Antibody Fv swaps against a DUF5629 domain-containing protein

The binder covered a patch of strands and adjoining loops on a DUF5629 domain-containing protein from Gammaproteobacteria. An exposed phenylalanine and nearby methionines lay there among acidic and basic side chains. All structures and outcomes here came from model predictions, and none from experiment.

Target sequence: MTTLATALESSDMLLIDGLHAFDFTFDANGLLIECMDGRDLKRWKFTAEQVAAAIGAGDEWRLNDDQGEHQLVCLSAVSSDDDDDDEDDYDDEAPDLEAPAER

Starting Fv: VH: QVQLVQSGAEVKKPGASVKVSCKASGYTFTTHIIHWVRQAPGQGLEWMGWIYPRSGDTNYAQKFQGRVTMTRDTSISTAYMELSRLRSDDTAVYYCARGPRLVPGNPLWFPRYWGQGTLVTVSS VL: DIQMTQSPSSLSASVGDRVTITCRASQSIDSFLNWYQQKPGKAPKLLIYAADTLQSGVPSRFSGSGSGTDFTLTISSLQPEDFATYYCQQGSDEPLTFGQGTKVEIK

Predicted starting complex, target first:
């Protein structure tokens, strides 16, 4: 199944137009995405119909609200980080910005 | 539906310790900060600290540093707060609350979804 | 630490009244101010975050305004279920701090 609705069910991180969502909610009333853009709160609401009309595959989707087209990237905690290799693979299982790694 | 369910009320004597549990559901447990906040009877709300469940990292309010320990078990989506060397003025309702997920550059911090609270009574 | 001071500490009002509660921060917190409602015996419930944004499921009679140091929660037409204590909370700096609360009683 390759709809945006299905991708959202398995996502634990969502980017919209390059911004990381600090929360998002998808239910019968639609999709709400919340981000900080610097110090400004940004919120996007999409109806269930707008979500159903999204075009894309895998992680990347295009979706429209009344303001125009937005790009969504749907990530799971497991899969997106594993591209990964190794090398140690220092990185991101999550945006590990200030997560206190050891140090 | 985000839900946080806490362990039941406790009665303790001064000098003892208490460990309160907070089981989370309805979201990915590891990606969001869990705050702990307490409220003494008839008083306001007092922030105790937070834990980031993915890493186990914590940040404690200075008042509780040295007496509070926050932990988690990601296999059962449960956070814990332990307070030691209890005194009678530690009598309070203790809440866990889920904050936003930890993402780059987010300056806004708020306990968003709250557990039902756990009354801890400390008396001789 | 940023101190949050609410005013008034308590008030009584009738159903249908417009109620205003203020919150002042000891230093600028931009718009990183949140409001909670707490009914007796219950956990706090988020009403408003980021100064003026309504949490999902909160009735539209609640609104917030302000930035910097001075913030206001308004209930446009008080209802019987609005009997509660209201807290502001700054989310700009750790430690997170709450106002002392405003108790709203319905006449």
């Amino acid at each position: 199944m390759t709809t945006l609705a299905t991708a959202l069910e398995s996502s634990d991180m969502l980017l919209i137009d390059g911004l990381h969502a600090f929360d998002f909610t998808f239910d019968a009333n639609g999709l709400l995405i919340e981000c900080m853009d610097g110090r400004d709160l940004k919120r996007w609401k999409f109806t269930a119909e707008q979500v159903a009309a999204a075009i894309g595959a895998g992680d990347e989707w295009r979706l429209n609200d009344d303001q125009g087209e937005h790009q969504l990237v749907c990530l799971s905690a497991v899969s997106s980080d594993d591209d990964d290799d190794d090398e140690d693979d220092y990185d991101d299982e999550a945006p590990d910005l200030e997560a206190p790694a050891e140090r | 539906q985000v839900q946080l369910v806490q362990s039941g009320a406790e009665v303790k004597k001064p000098g003892a310790s208490v460990k309160v549990s907070c089981k989370a559901s309805g979201y990915t447990f590891t990606t969001h900060i869990i705050h702990w906040v307490r409220q003494a009877p008839g008083q306001g709300l007092e922030w105790m600290g937070w834990i980031y469940p993915r890493s186990g990292d914590t940040n404690y309010a200075q008042k509780f540093q040295g007496r509070v320990t926050m932990t988690r078990d990601t296999s059962i989506s449960t956070a814990y707060m332990e307070l030691s060397r209890l005194r009678s003025d530690d009598t309070a309702v203790y809440y866990c609350a889920r904050g936003p997920r930890l993402v780059p550059g987010n300056p806004l911090w708020f306990p968003r979804y709250w557990g039902q609270g756990t009354l801890v009574t400390v008396s001789s | 630490d940023i101190q949050m001071t609410q005013s008034p500490s308590s008030l009584s009002a009738s159903v249908g009244d417009r109620v205003t509660i203020t919150c002042r921060a000891s230093q600028s917190i931009d718009s990183f101010l949140n409001w909670y409602q707490q009914k007796p015996g219950k956990a706090p419930k988020l009403l408003i975050y980021a100064a003026d944004t309504l949490q999902s499921g909160v009735p539209s009679r609640f609104s917030g305004s302000g930035s910097g140091t001075d913030f206001t929660l308004t209930i446009s037409s008080l209802q019987p279920e609005d009997f509660a204590t209201y807290y502001c909370q700054q989310g700009s700096d750790e430690p997170l701090t709450f106002g002392q609360g405003t108790k709203v009683e319905i006449k």

Numbering runs sequentially along each chain, without an antibody scheme. Binder residues carry VH or VL, and unprefixed residues belong to the target. At the start, CDR-H3 lay over M13, H20 and F22, with VH R98 and VH R112 reaching the acidic D23, while VL covered E34, M36, R39, L41 and R43. Each candidate was built on the best design so far, the working design, and compared with it.

The first candidate paired VH R101N in CDR-H3 with VL Y49G in the framework, and its predicted target engagement fell sharply. The arginine had rested on M13 and F22 and hydrogen-bonded to the D12 backbone, while the tyrosine had hydrogen-bonded to E34 and R43. The model could not place the variant reliably, so its contacts were unknown.

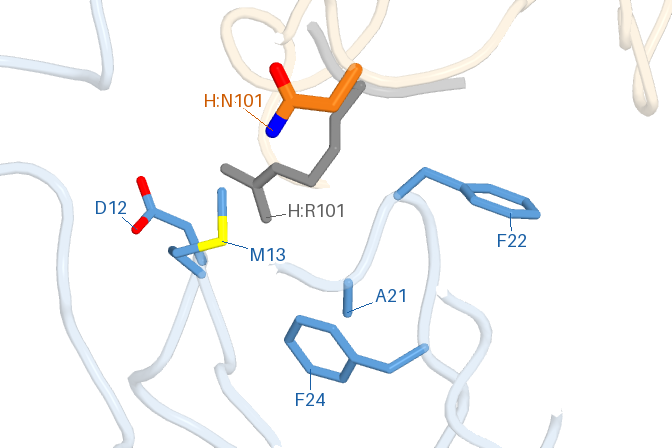
VH R101N, overlaid on the earlier pose near D12, M13 and F22, with the old side chain gray, the new one orange and target residues blue. The close-ups each come from a single predicted structure, whose polar contacts are dashed; the text follows the consensus of the predictions, so the two can differ.

VH R101L with VH V103I was expected to weaken the complex. In a different pose, the leucine kept the backbone hydrogen bond to F22 but lost D12 and M13. The isoleucine touched only H20, where valine had also reached M13 and F22. Staying hydrophobic was apparently not enough to preserve the loop's fit.

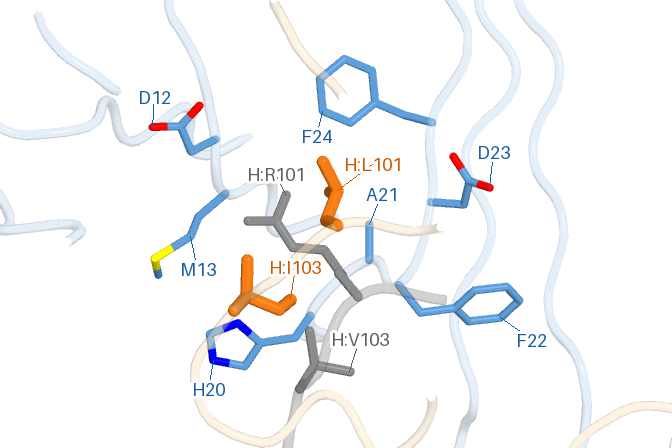
VH R101L and VH V103I near M13, H20 and F22.

VH T31I, in CDR-H1, was a predicted winner for binding and became the working design. Threonine had only grazed D12, whereas isoleucine settled against D12 and A77, probably by offering more nonpolar surface. As the pose shifted, VH T28 gained a hydrogen bond to D12 and VH H32 lost its bond to D23.

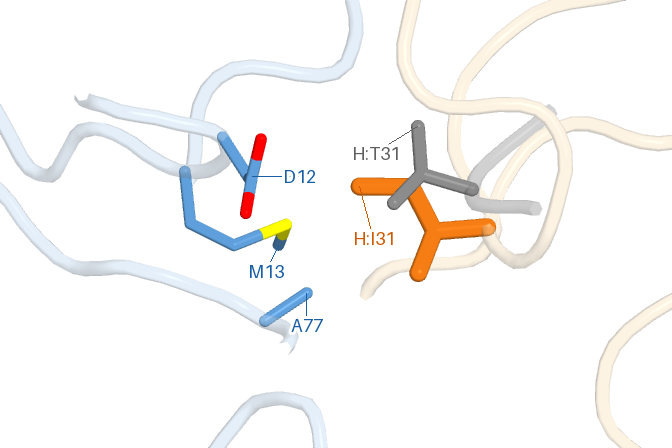
VH T31I beside D12, M13 and A77.

With VL T53F, in CDR-L2, modelled engagement was comparable to the working design, which stayed in place. The ring lay against L41 and R43 as threonine had, so the site seemed to accept bulk without rewarding it.

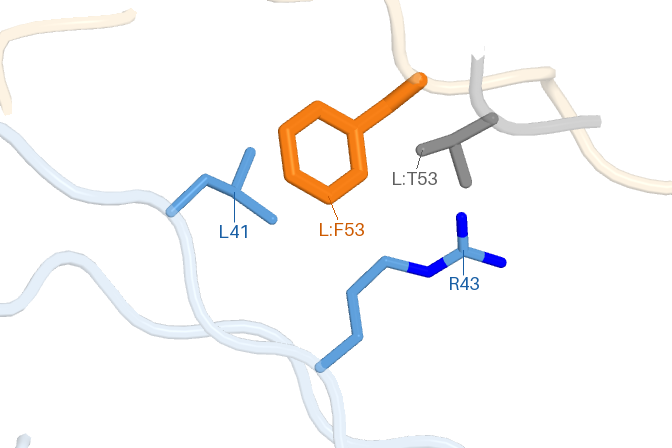
VL T53F beside L41 and R43.

VH R101W with VH P104Q was expected to loosen the complex. Tryptophan still covered M13 and F22, but gave up the D12 hydrogen bond and a salt bridge that the arginine by then made with D23. Glutamine lost proline's contact with H20, and VH V103 and VH N106 left F22.

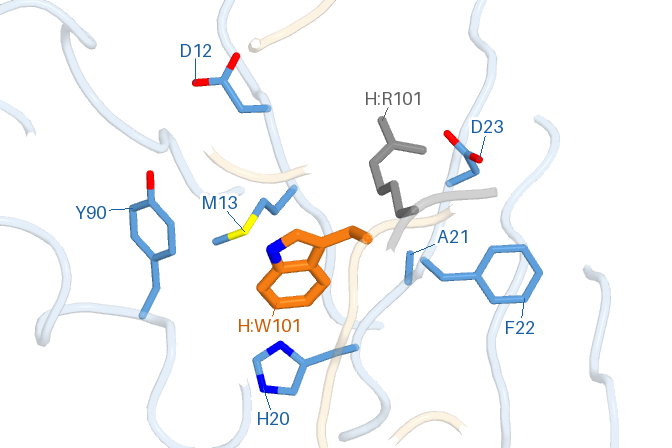
VH R101W near M13, H20, F22 and D23.

VH R54E in CDR-H2, together with VH R101Y, was a predicted loser. Glutamate could not donate the hydrogen bond that VH R54 had made to the A77 backbone. Tyrosine kept M13 and F22 but lost the polar links to D12 and D23. Both swaps removed positive charge, which may have suited this acidic target poorly.

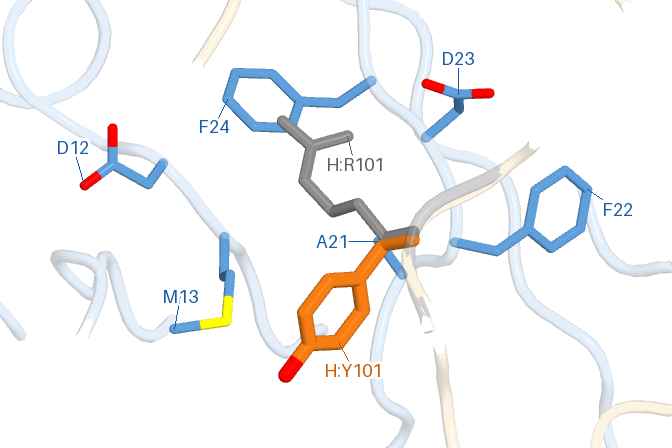
VH R101Y near D12, M13, F22 and D23.

For VH G56F with VL Y49F, predicted engagement dropped steeply. VH position 56, in CDR-H2, had no lasting contact before or after. Without its hydroxyl, the VL ring lost the hydrogen bonds to E34 and R43 and lay against F22 in a shifted pose, while VL F32 left M36.

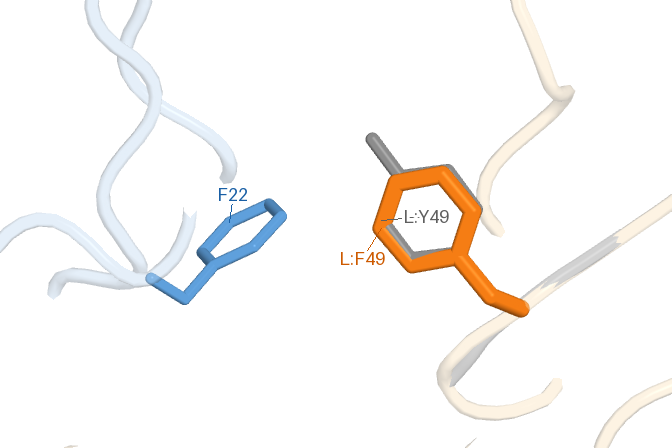
VL Y49F near F22, with the old binder overlaid on the new pose.

VH P107I, VL T53F and VL S92D together were expected to strengthen the complex, and all were carried forward. In CDR-L3, aspartate formed a salt bridge with R39, which serine had only brushed. VL F53 kept L41 and R43, while VH I107 met M36 more lightly than proline had, and VH R101 lost its D12 bond. The new charge pair was a plausible cause, but was never tested alone.

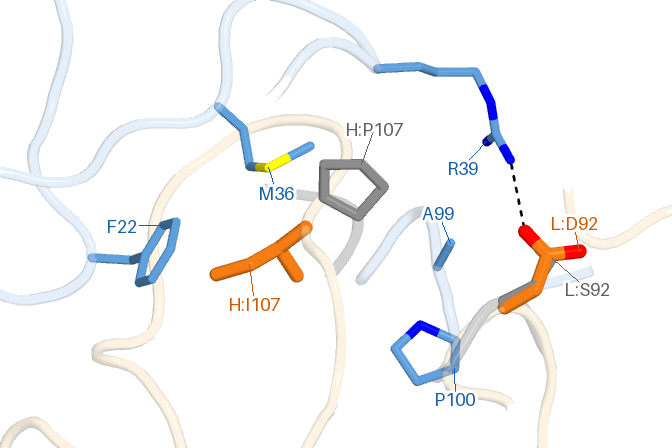
VH P107I and VL S92D near M36 and R39, with the old binder overlaid on the new pose.

VH N106E with VH F110I, both in CDR-H3, came out a predicted winner and became the working design. Asparagine had skimmed M36, whereas glutamate lay along G38 and R39 and formed a salt bridge with the latter. Isoleucine retained phenylalanine's contact with F22. R39 now faced VH E106, VL D30 and VL D92, an acidic cluster that may explain the pair's gain.

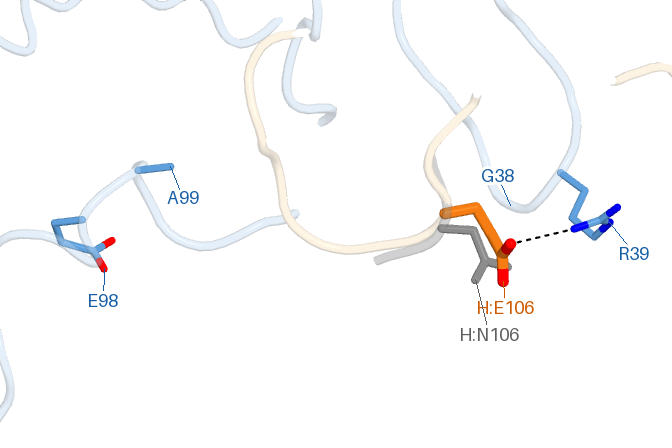
VH N106E beside G38 and R39.

VL L54I, in CDR-L2, left modelled engagement about level and was not kept. This position hydrogen-bonded to R43 through its backbone, which either side chain allowed.

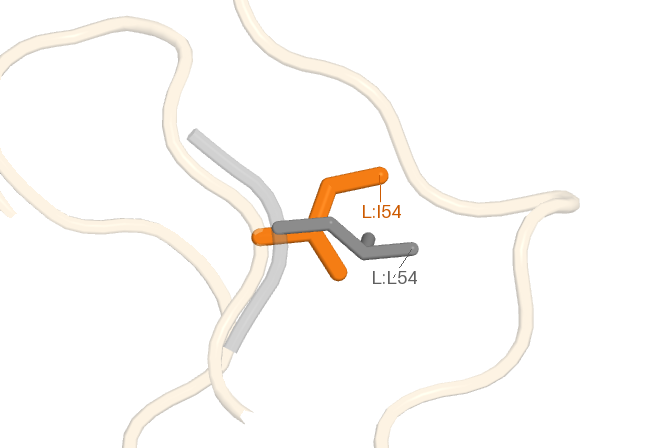
VL L54I, with no target residue close enough to draw.

VH R98H, VH E106T and VL F53E together were expected to weaken the complex greatly. Histidine lost the salt bridge to D23, and threonine lost G38 and R39. The new glutamate paired with R43 but gave up L41. That added charge pair apparently could not offset the losses.

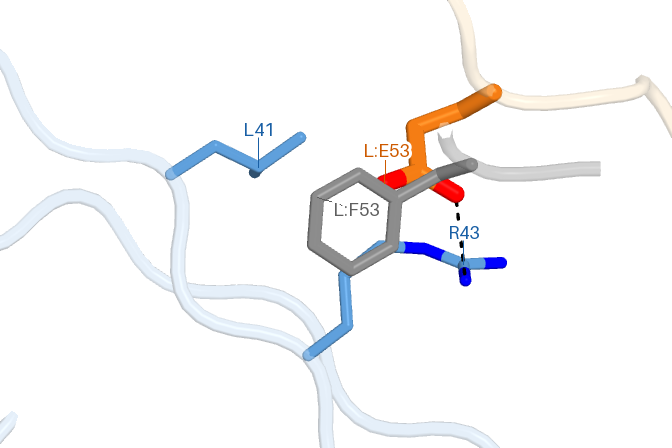
VL F53E beside L41 and R43.

VH V103G with VL Y49V was a predicted loser for binding. Glycine had no side chain to cover H20 and F22. Valine scarcely reached E34 and L41 and could not make tyrosine's hydrogen bonds. VH I110 also left F22, suggesting a generally looser fit.

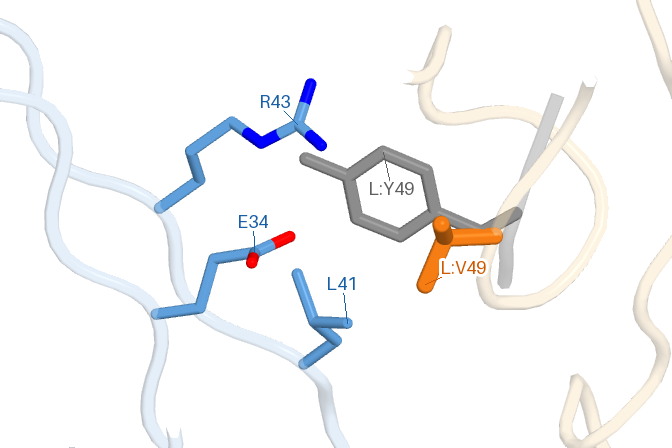
VL Y49V near E34, L41 and R43.

VH I110L with VL D30Y, in CDR-L1, reduced predicted engagement. Leucine, branched differently from isoleucine, no longer held F22. Tyrosine still leaned on R39 but had no charge to pair with it, and the VL D92 salt bridge disappeared too.

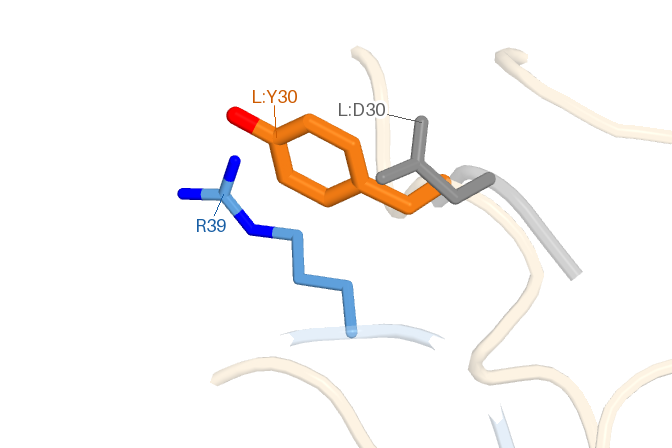
VL D30Y beside R39.

VH R101V, VH P104Y and VL F32D were together expected to weaken the complex severely. Valine kept the backbone bond to F22 but lost M13 and arginine's hydrogen bond to the A21 backbone. Tyrosine still met H20. Aspartate lost the ring's hold on M36 and R39, and VH E106 left R39 as well, so more acid near that arginine did not guarantee pairing.

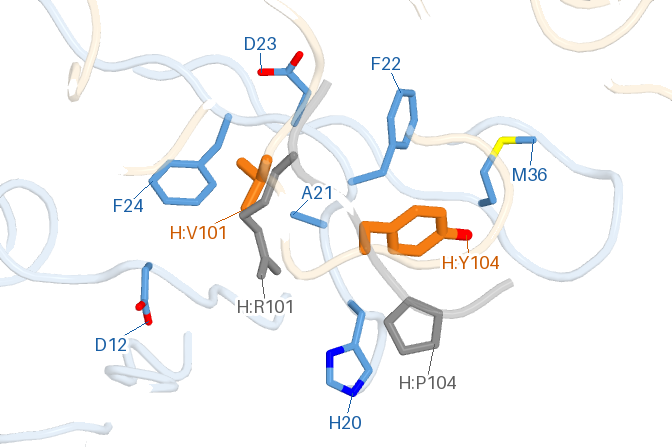
VH R101V and VH P104Y near H20, A21 and F22.

VL Y49F with VL A50I, in CDR-L2, was a heavy loser in the predictions. Phenylalanine touched F22 and L41 but again lacked the bonds to E34 and R43. Isoleucine met M36 instead of alanine's partner L41, and the shifted pose drew VH E106 off G38 and R39.

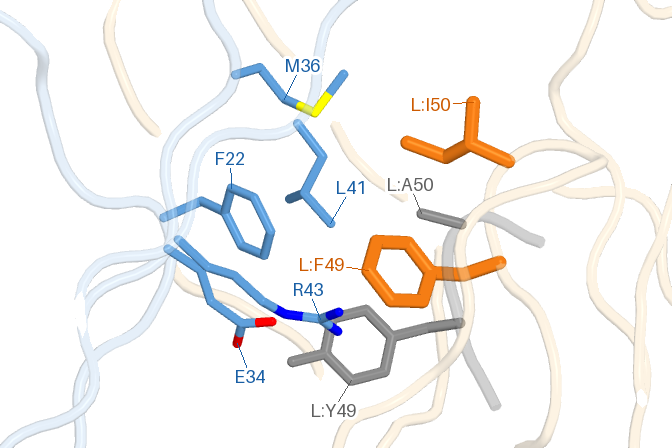
VL Y49F and VL A50I among F22, E34, M36, L41 and R43.

VL Y49W alone cut modelled engagement drastically. The larger ring touched F22, E34 and L41 but hydrogen-bonded to neither E34 nor R43. VH L108 gained nonpolar contacts while VH I110 left F22. As the sole swap, it gave the clearest sign that tyrosine's shape and hydroxyl suited this site.

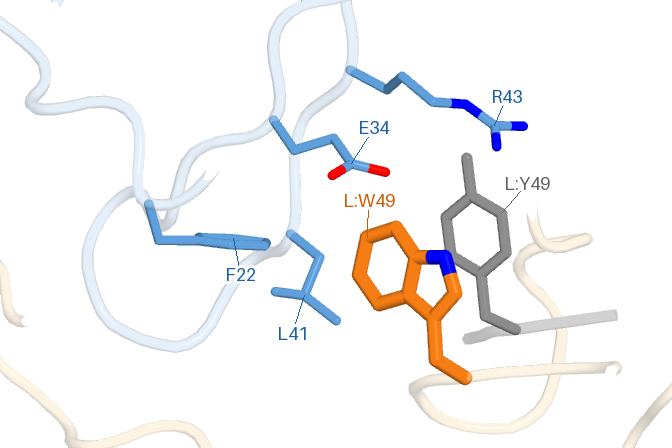
VL Y49W among F22, E34, L41 and R43.

VL F32L, in CDR-L1, was expected to weaken the complex. Leucine made only glancing contact with M36 and R39, and VH I110 slipped off F22. A flat aromatic face probably fitted better against the methionine and arginine side chains.

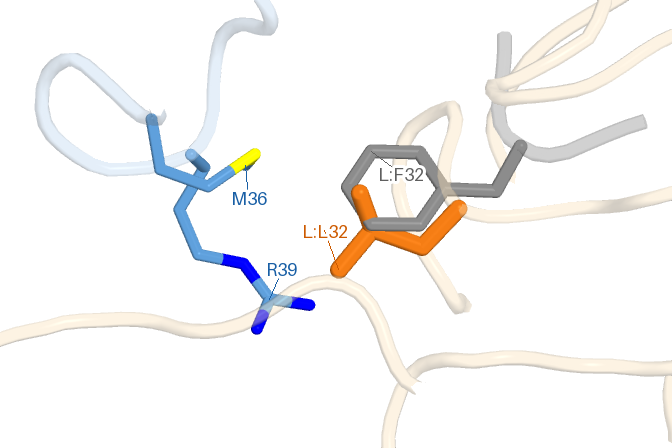
VL F32L beside M36 and R39.

The best design overall was the one reached with VH N106E and VH F110I, which also carried VH T31I, VH P107I, VL T53F and VL S92D. It was predicted to bind far better than the start, with a confidently modelled interface.

Final Fv: VH: QVQLVQSGAEVKKPGASVKVSCKASGYTFTIHIIHWVRQAPGQGLEWMGWIYPRSGDTNYAQKFQGRVTMTRDTSISTAYMELSRLRSDDTAVYYCARGPRLVPGEILWIPRYWGQGTLVTVSS VL: DIQMTQSPSSLSASVGDRVTITCRASQSIDSFLNWYQQKPGKAPKLLIYAADFLQSGVPSRFSGSGSGTDFTLTISSLQPEDFATYYCQQGDDEPLTFGQGTKVEIK

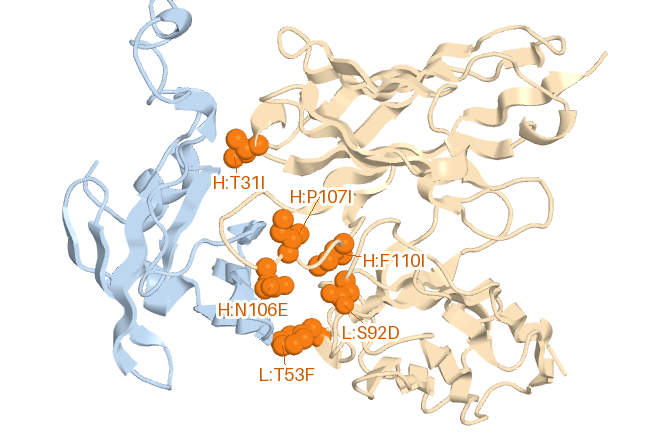
The final complex, with the target pale blue, the binder pale orange and side chains that differ from the start as orange spheres.

The predictions favored nonpolar cover for H20 and F22 from VH P100, VH V103, VH P104 and VH I110, and isoleucine at VH 31 against D12 and A77. They favored arginines at VH 98 and VH 112 facing D23, and another at VH 101, combining packing with hydrogen bonds to the target backbone. R39 was best met by acids at VH 106, VL 30 and VL 92, with phenylalanine at VL 32 spanning it and M36. VL 49 called for tyrosine, linking E34 and R43, while VL 53 and VL 54 tolerated the swaps tried singly there.

The changes to avoid were replacing VL Y49 or VL F32, stripping out the salt bridges to D23 and R39, and replacing VH R101, although those charged residues were only ever replaced alongside other swaps.